Researcher: The target is the sulfur relay protein TusB/DsrH from Simiduia. The site spans a helical face with its neighbouring strand and loops, and the binder is a nanobody.

Target: MNALHLLNRTREHPAFSQCLRTAPGNTLLLLADAVYELQDANSPLWRLAGTRLLALEPDILARGVAPANAVESLSYDDFVLLTTQHRPIVSWY

Starting nanobody: DVQLQASGGGSVQAGGSLRLSCVASQNIDSFDFIGWYRQVPGSQRERVALILRYGTNYAGSVEGRFTISRDNAKNSIYLQMNNLKPEDSAVYYCRALGRKTYWGQGTQVTVSS

The two are predicted to dock like this:
């Protein structure tokens, strides 16, 4: 039962680096402005060992983000279901 | 890559029953959820019934008539559909969320009045 980490900040915010220190081995879901990190092929998000990296599809579409690498995106419905399946849930904002 | 193989669709009269099967290429417990969606032409796929790590989920329109179950030894899930109505006619899809989302091929269910 892996933790679910919710990240809504880009690398310029302290929450970003704090999240990346604890996310390995768990699931990381990018929300809101954090999805902009996906445009950068050099983002540290692509190098997290053992991490399932996911992104919220509505947030990608709303921002016109074109991910630099393959990433699985979730609908709002999927996100709600995912939150019922993980403990703990940790928000990084 | 995960494979999902659905079967068991067919034609029945209203009030009848059908049982759908879906075989996964990996353990059911490895998914965040696995279950059934359905789609009529011109509409989006809608959730019907899911097995979650903690419980099950049913769409309101099928609750009390449909039952989802699992057989871990066979990596399989089943949808028992009772008291079928014409509005249950759709293509039914097995779906799982694991490392990514996986969809099986559709199986047609047709309920005649």
């Amino acid at each position: 039962m892996n933790a679910l980490h919710l990240l809504n900040r880009t690398r310029e915010h302290p929450a970003f680096s704090q999240c990346l220190r604890t996310a390995p081995g768990n699931t990381l879901l990018l929300l809101a402005d954090a999805v902009y990190e996906l445009q950068d092929a050099n983002s540290p998000l692509w190098r997290l060992a053992g991490t399932r990296l996911l992104a919220l599809e509505p947030d990608i579409l709303a921002r016109g983000v074109a991910p630099a690498n393959a990433v699985e995106s979730l609908s709002y419905d999927d996100f709600v279901l995912l939150t019922t399946q993980h403990r703990p849930i940790v928000s990084w904002y | 890559d995960v494979q999902l193989q659905a079967s068991g669709g067919g034609s029945v009269q209203a009030g009848g029953s059908l049982r759908l099967s879906c075989v996964a290429s990996q353990n059911i417990d490895s998914f965040d959820f696995i279950g059934w969606y359905r789609q009529v032409p011109g509409s989006q796929r809608e959730r019907v019934a899911l097995i979650l790590r903690y419980g099950t989920n049913y769409a309101g329109s099928v609750e009390g008539r449909f039952t989802i179950s699992r057989d871990n030894a066979k990596n399989s899930i089943y949808l028992q559909m009772n008291n079928l109505k014409p509005e249950d006619s759709a293509v039914y899809y097995c779906r799982a969320l694991g490392r990514k989302t996986y969809w099986g091929q559709g199986t047609q269910v047709t309920v005649s009045s």

How do they meet?

Modeller: All structures and outcomes here are computed predictions rather than measurements. Numbering runs sequentially along each chain, not by an antibody scheme. Binder D32, R47 and R95 form salt bridges with target R52, D77 and D78, respectively. CDR1 also rests against target L81 and L82, CDR2 reaches target Q85, and CDR3 meets target R52, E72 and L74.

Researcher: What do F33W, L52M and K100R do?

Modeller: They are predicted to improve binding, making this variant the current lead. In CDR1, F33 touches only target L81, whereas the larger tryptophan also covers D78 and L82. Binder M52 keeps the packing against target Q85, now joined by binder Y54, while binder R100 only grazes target E72. Broader coverage of the helix plausibly helps, though no mutation is isolated.

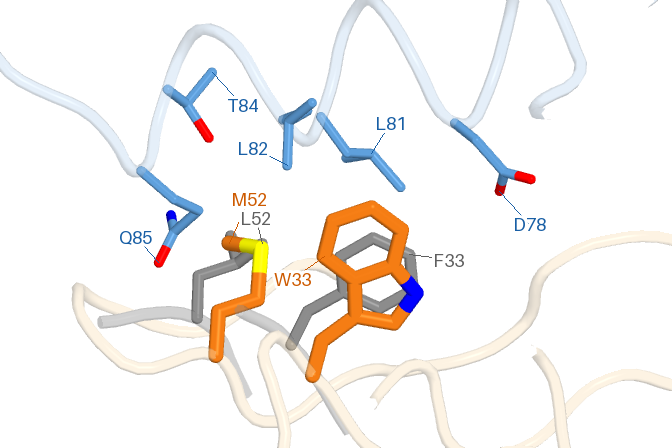
F33W and L52M near target D78, L81, L82 and Q85, with old side chains gray, new ones orange and target residues blue. In every panel, a dashed line is a polar contact in that particular model; some don't hold up in repeat predictions, and the text doesn't count them.

Researcher: And adding D29N and T101N?

Modeller: Predicted affinity increases, and both are kept. CDR1 position 29 has no stable contact either way. In CDR3, N101 retains threonine's hydrogen bonds to target E72 and adds one to the backbone of target S73, which may contribute.

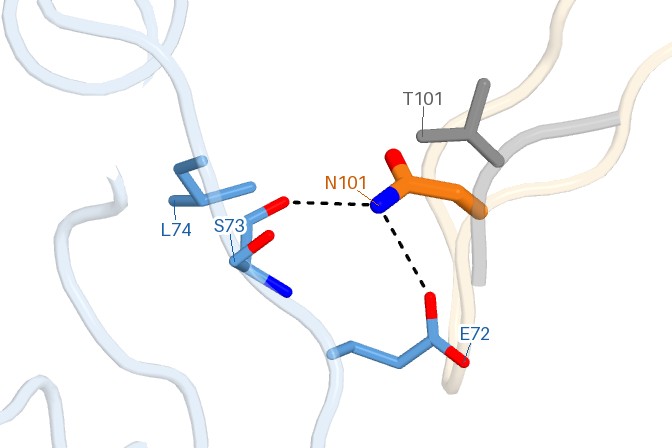
T101N beside target E72, S73 and L74.

Researcher: What about Y54W, L97P and R100I?

Modeller: That variant scores far below the current lead and cannot be placed reliably, so explanations are inferences from the lead's contacts. There, binder Y54 meets target Q85, L97 meets target L74, and R100 now forms a salt bridge with target E72. Isoleucine lacks that charge, and proline may distort CDR3.

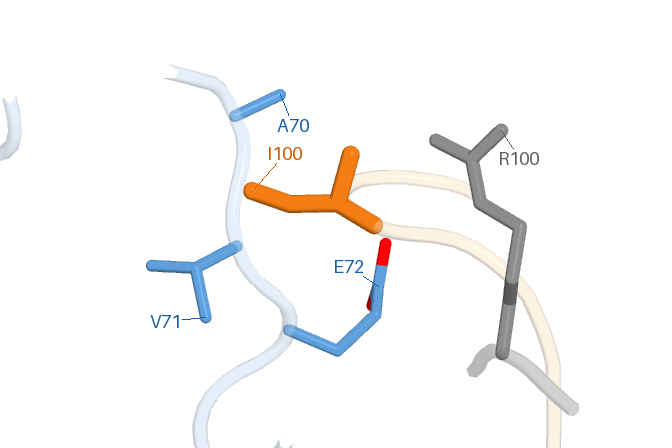
R100I overlaid on the earlier pose, near target A70, V71 and E72.

Researcher: How do R95K, L97A, R99W and R100Q fare?

Modeller: They are predicted to weaken binding greatly, leaving no dependable pose. Binder R99 only brushes the target, but the other mutations could disturb CDR3's salt bridges to target D78 and E72 and shrink its hydrophobic contact with target L74.

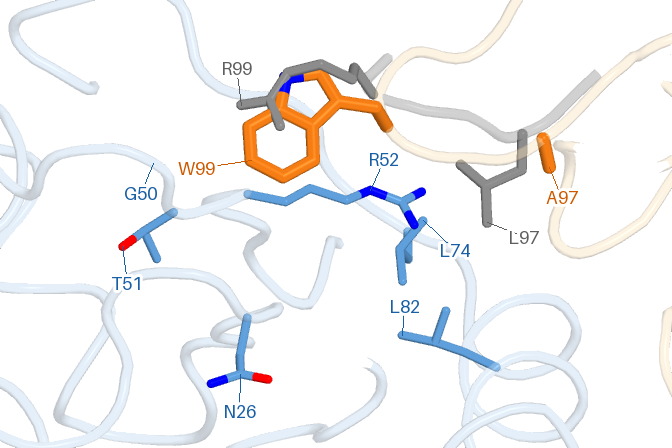
R99W and L97A near target G50, T51, R52 and L74.

Researcher: And D32E, M52S, R53N and R99E?

Modeller: Predicted affinity decreases sharply, and the placement is uncertain. Binder D32 links target R52 and H86, a spacing that longer glutamate may not suit. Binder M52 and R53 both engage target Q85, and serine offers less packing surface than methionine.

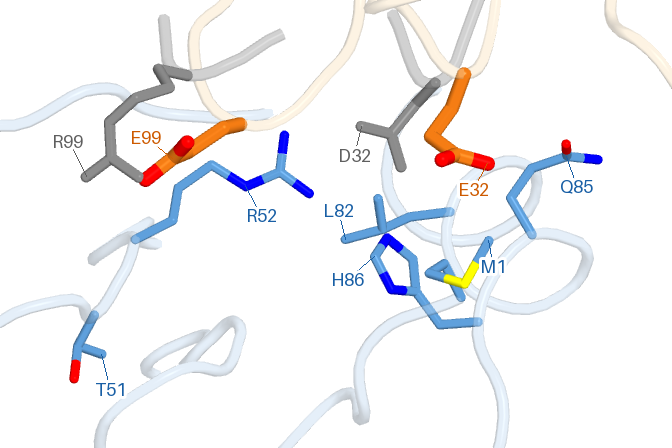
D32E and R99E on the earlier pose, near target T51, R52 and H86.

Researcher: What happens with W33L, L50F, M52H and R99L?

Modeller: The variant scores well below the current lead, with no clear binding mode. Leucine probably cannot match binder W33's spread across the helix, while phenylalanine could crowd target L81, which binder L50 only skims.

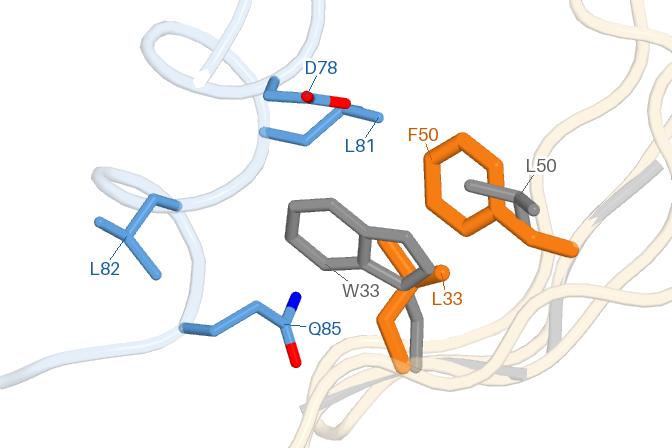
W33L and L50F on the earlier pose, near target D78, L81 and L82.

Researcher: How about W33D, M52Q and R99D?

Modeller: These are predicted to impair binding severely. The new contacts are unresolved, but binder D33 would replace an aromatic ring with a negative charge beside target D78, L81 and L82, likely a poor match for acidic and nonpolar neighbours.

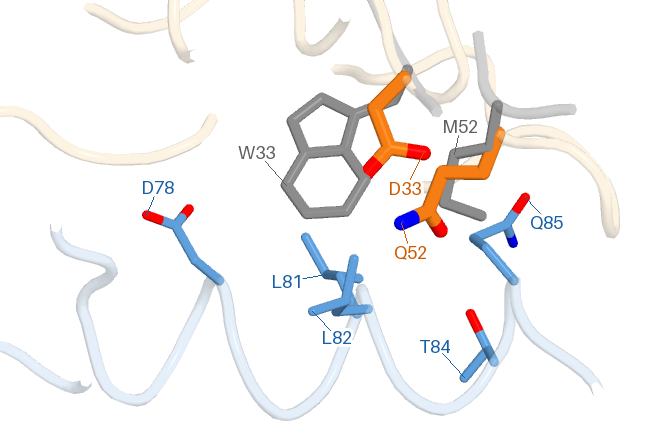
W33D and M52Q on the earlier pose, near target D78, L81 and Q85.

Researcher: What of Y54L, N57D, L97P and R99Y?

Modeller: Predicted affinity decreases steeply, without a trustworthy pose. Binder N57 and R99 have little contact to lose. Removing the ring against target Q85, or putting proline by target L74, may matter more.

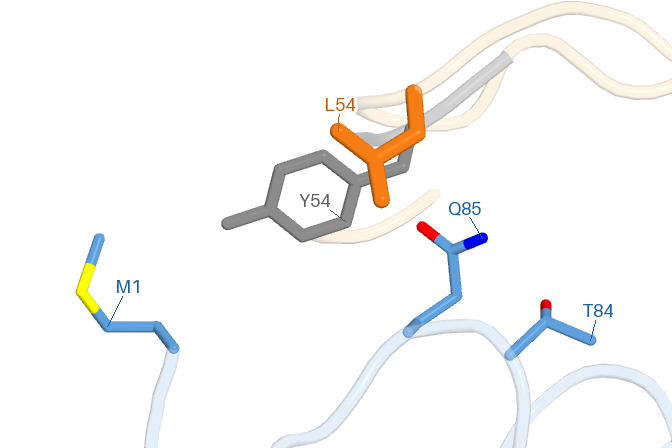
Y54L on the earlier pose, near target M1, T84 and Q85.

Researcher: And N57Q, R95F, G98S and R100D?

Modeller: This variant scores far below the current lead, and its position is unsettled. Phenylalanine cannot form binder R95's salt bridge to target D78, and binder D100 could repel target E72. Serine might also disturb binder G98's backbone hydrogen bond to target R52.

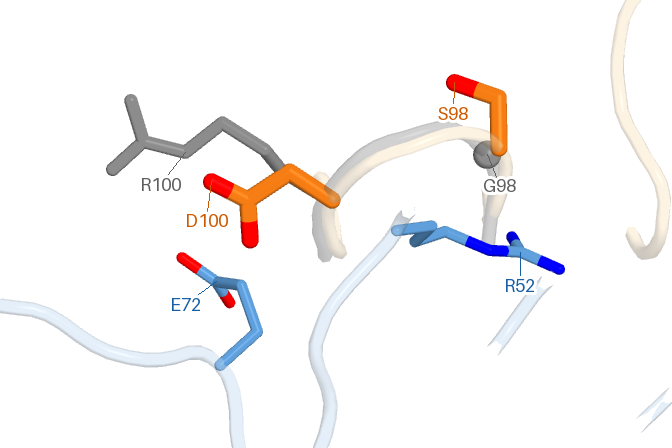
R100D and G98S on the earlier pose, near target R52 and E72.

Researcher: What comes of D32S, R53K, R95Y and R100L?

Modeller: Together they are predicted to weaken binding drastically. No reliable complex emerges, perhaps because they remove the charged partners of target R52, D78 and E72 at once. Only R53K preserves its charge.

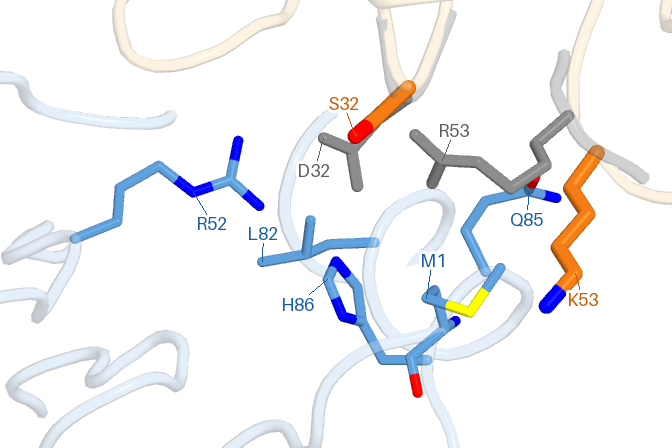
D32S and R53K on the earlier pose, near target R52, Q85 and H86.

Researcher: Suppose two neighbours swap, as L97G and G98L?

Modeller: The swap is predicted to impair binding heavily and leaves the pose in doubt. It removes the side chain resting on target L74 and adds bulk where CDR3's backbone bonds to target R52, a spot that may need glycine's flexibility.

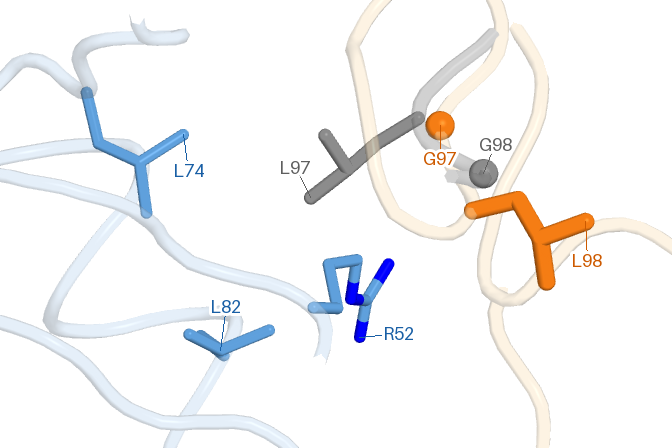
L97G and G98L on the earlier pose, near target R52, L74 and L82.

Researcher: And L50R with L97I?

Modeller: Predicted affinity decreases greatly, with no convincing placement. Arginine brings bulk and charge near hydrophobic target L81, while isoleucine branches closer to the backbone and may fit target L74 differently. Either could be responsible.

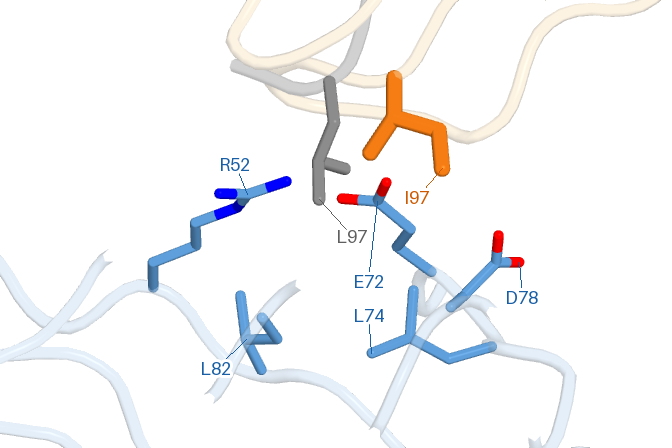
L97I near target R52, L74 and L82.

Researcher: What about R53Y, Y54H, R99W and N101D?

Modeller: This variant is predicted to strengthen binding and becomes the current lead. Where binder R99 makes only glancing contact, W99 lies against target G50, T51 and R52. Binder Y53 and D32 gain packing against target M1, and both mutated CDR2 residues keep their backbone hydrogen bonds to target Q85. Binder D101, however, loses asparagine's hydrogen bonds and sits near the like charge of target E72. The added packing may outweigh that cost, although R99W also appears in an earlier losing variant, so it guarantees nothing.

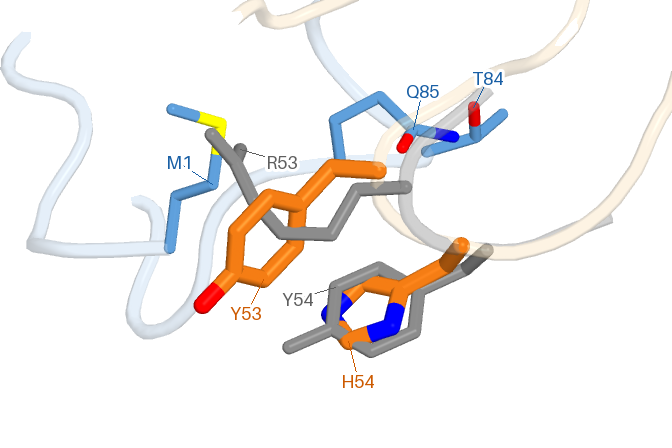
Y54H and R53Y beside target M1, T84 and Q85.

Researcher: How do S30M and H54T compare?

Modeller: That variant scores below the current lead. Binder position 30 loses its faint touch on target M1. Binder T54 hydrogen-bonds to target Q85 but lacks histidine's packing and backbone bond, suggesting that a ring is useful there.

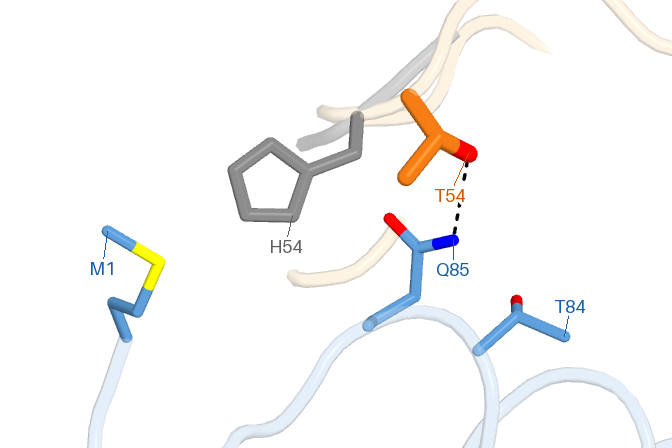
H54T beside target M1, T84 and Q85.

Researcher: And F31P, D32E and G98L?

Modeller: They are predicted to impair binding severely, and no pose is dependable. Binder D32 and G98 both hold target R52, so larger side chains may disrupt that arrangement. Binder F31 hardly meets the target, but proline could reshape CDR1.

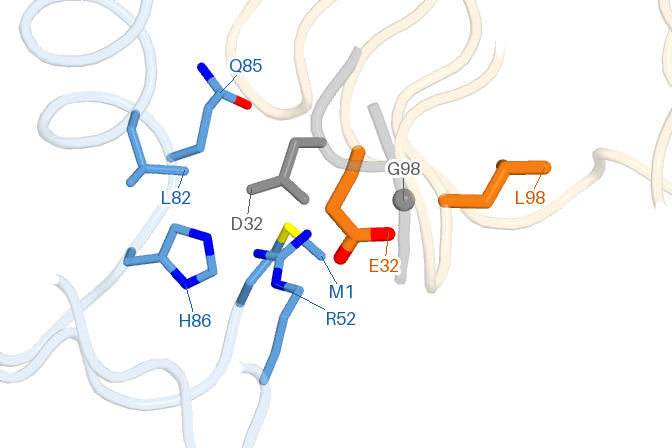
D32E and G98L on the earlier pose, near target M1, R52 and H86.

Researcher: What do M52Q, G98R, W99K and R100Y do?

Modeller: Predicted affinity decreases sharply, with the geometry unresolved. CDR3 loses its tryptophan and gains positive charges near target R52, which may repel them. Packing against target Q85 and E72 could change too.

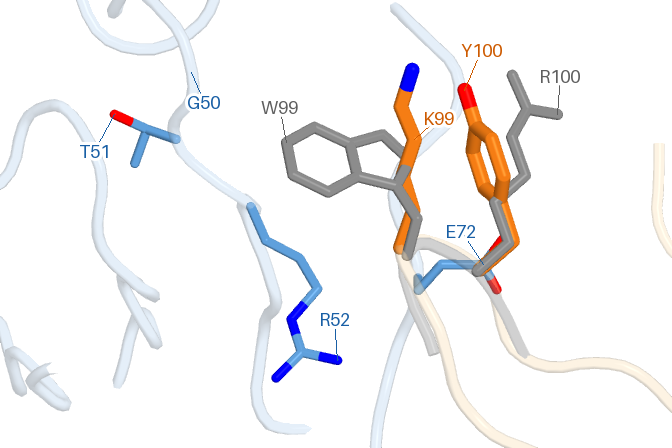
W99K and R100Y on the earlier pose, near target G50, T51, R52 and E72.

Researcher: Which design is best overall?

Modeller: The one carrying D29N, F33W, L52M, R53Y, Y54H, R99W, K100R and T101D, the last by way of asparagine. It scores far above the start, with a confidently predicted interface.

Final nanobody: DVQLQASGGGSVQAGGSLRLSCVASQNINSFDWIGWYRQVPGSQRERVALIMYHGTNYAGSVEGRFTISRDNAKNSIYLQMNNLKPEDSAVYYCRALGWRDYWGQGTQVTVSS

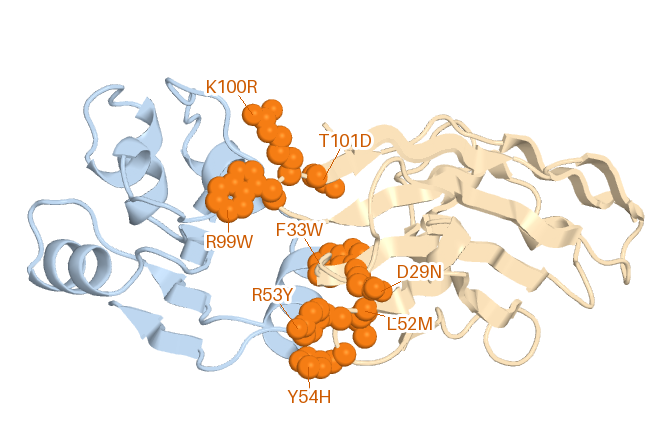
The final complex, with the target pale blue, the binder pale orange and side chains that differ from the start as orange spheres.

Researcher: So what does this target want from a binder?

Modeller: The predictions favor complementary charges around a hydrophobic patch. Binder D32, R47 and R95 pair with target R52, D77 and D78, while binder W33 covers target L81 and L82, and binder L97 meets target L74. In CDR2, they favor M52 and rings at 53 and 54, around target Q85 and M1. In CDR3, they favor G98 for its backbone bond, W99 against the target's G50 to R52 stretch, and R100 beside target E72. Binder D101 is tolerated, but not shown to help.

They disfavor variants that remove the salt bridges, shrink binder W33, replace binder L97, enlarge binder G98 or put charge at binder 33 or 50. Because the mutations come in groups, each single-position preference remains an inference.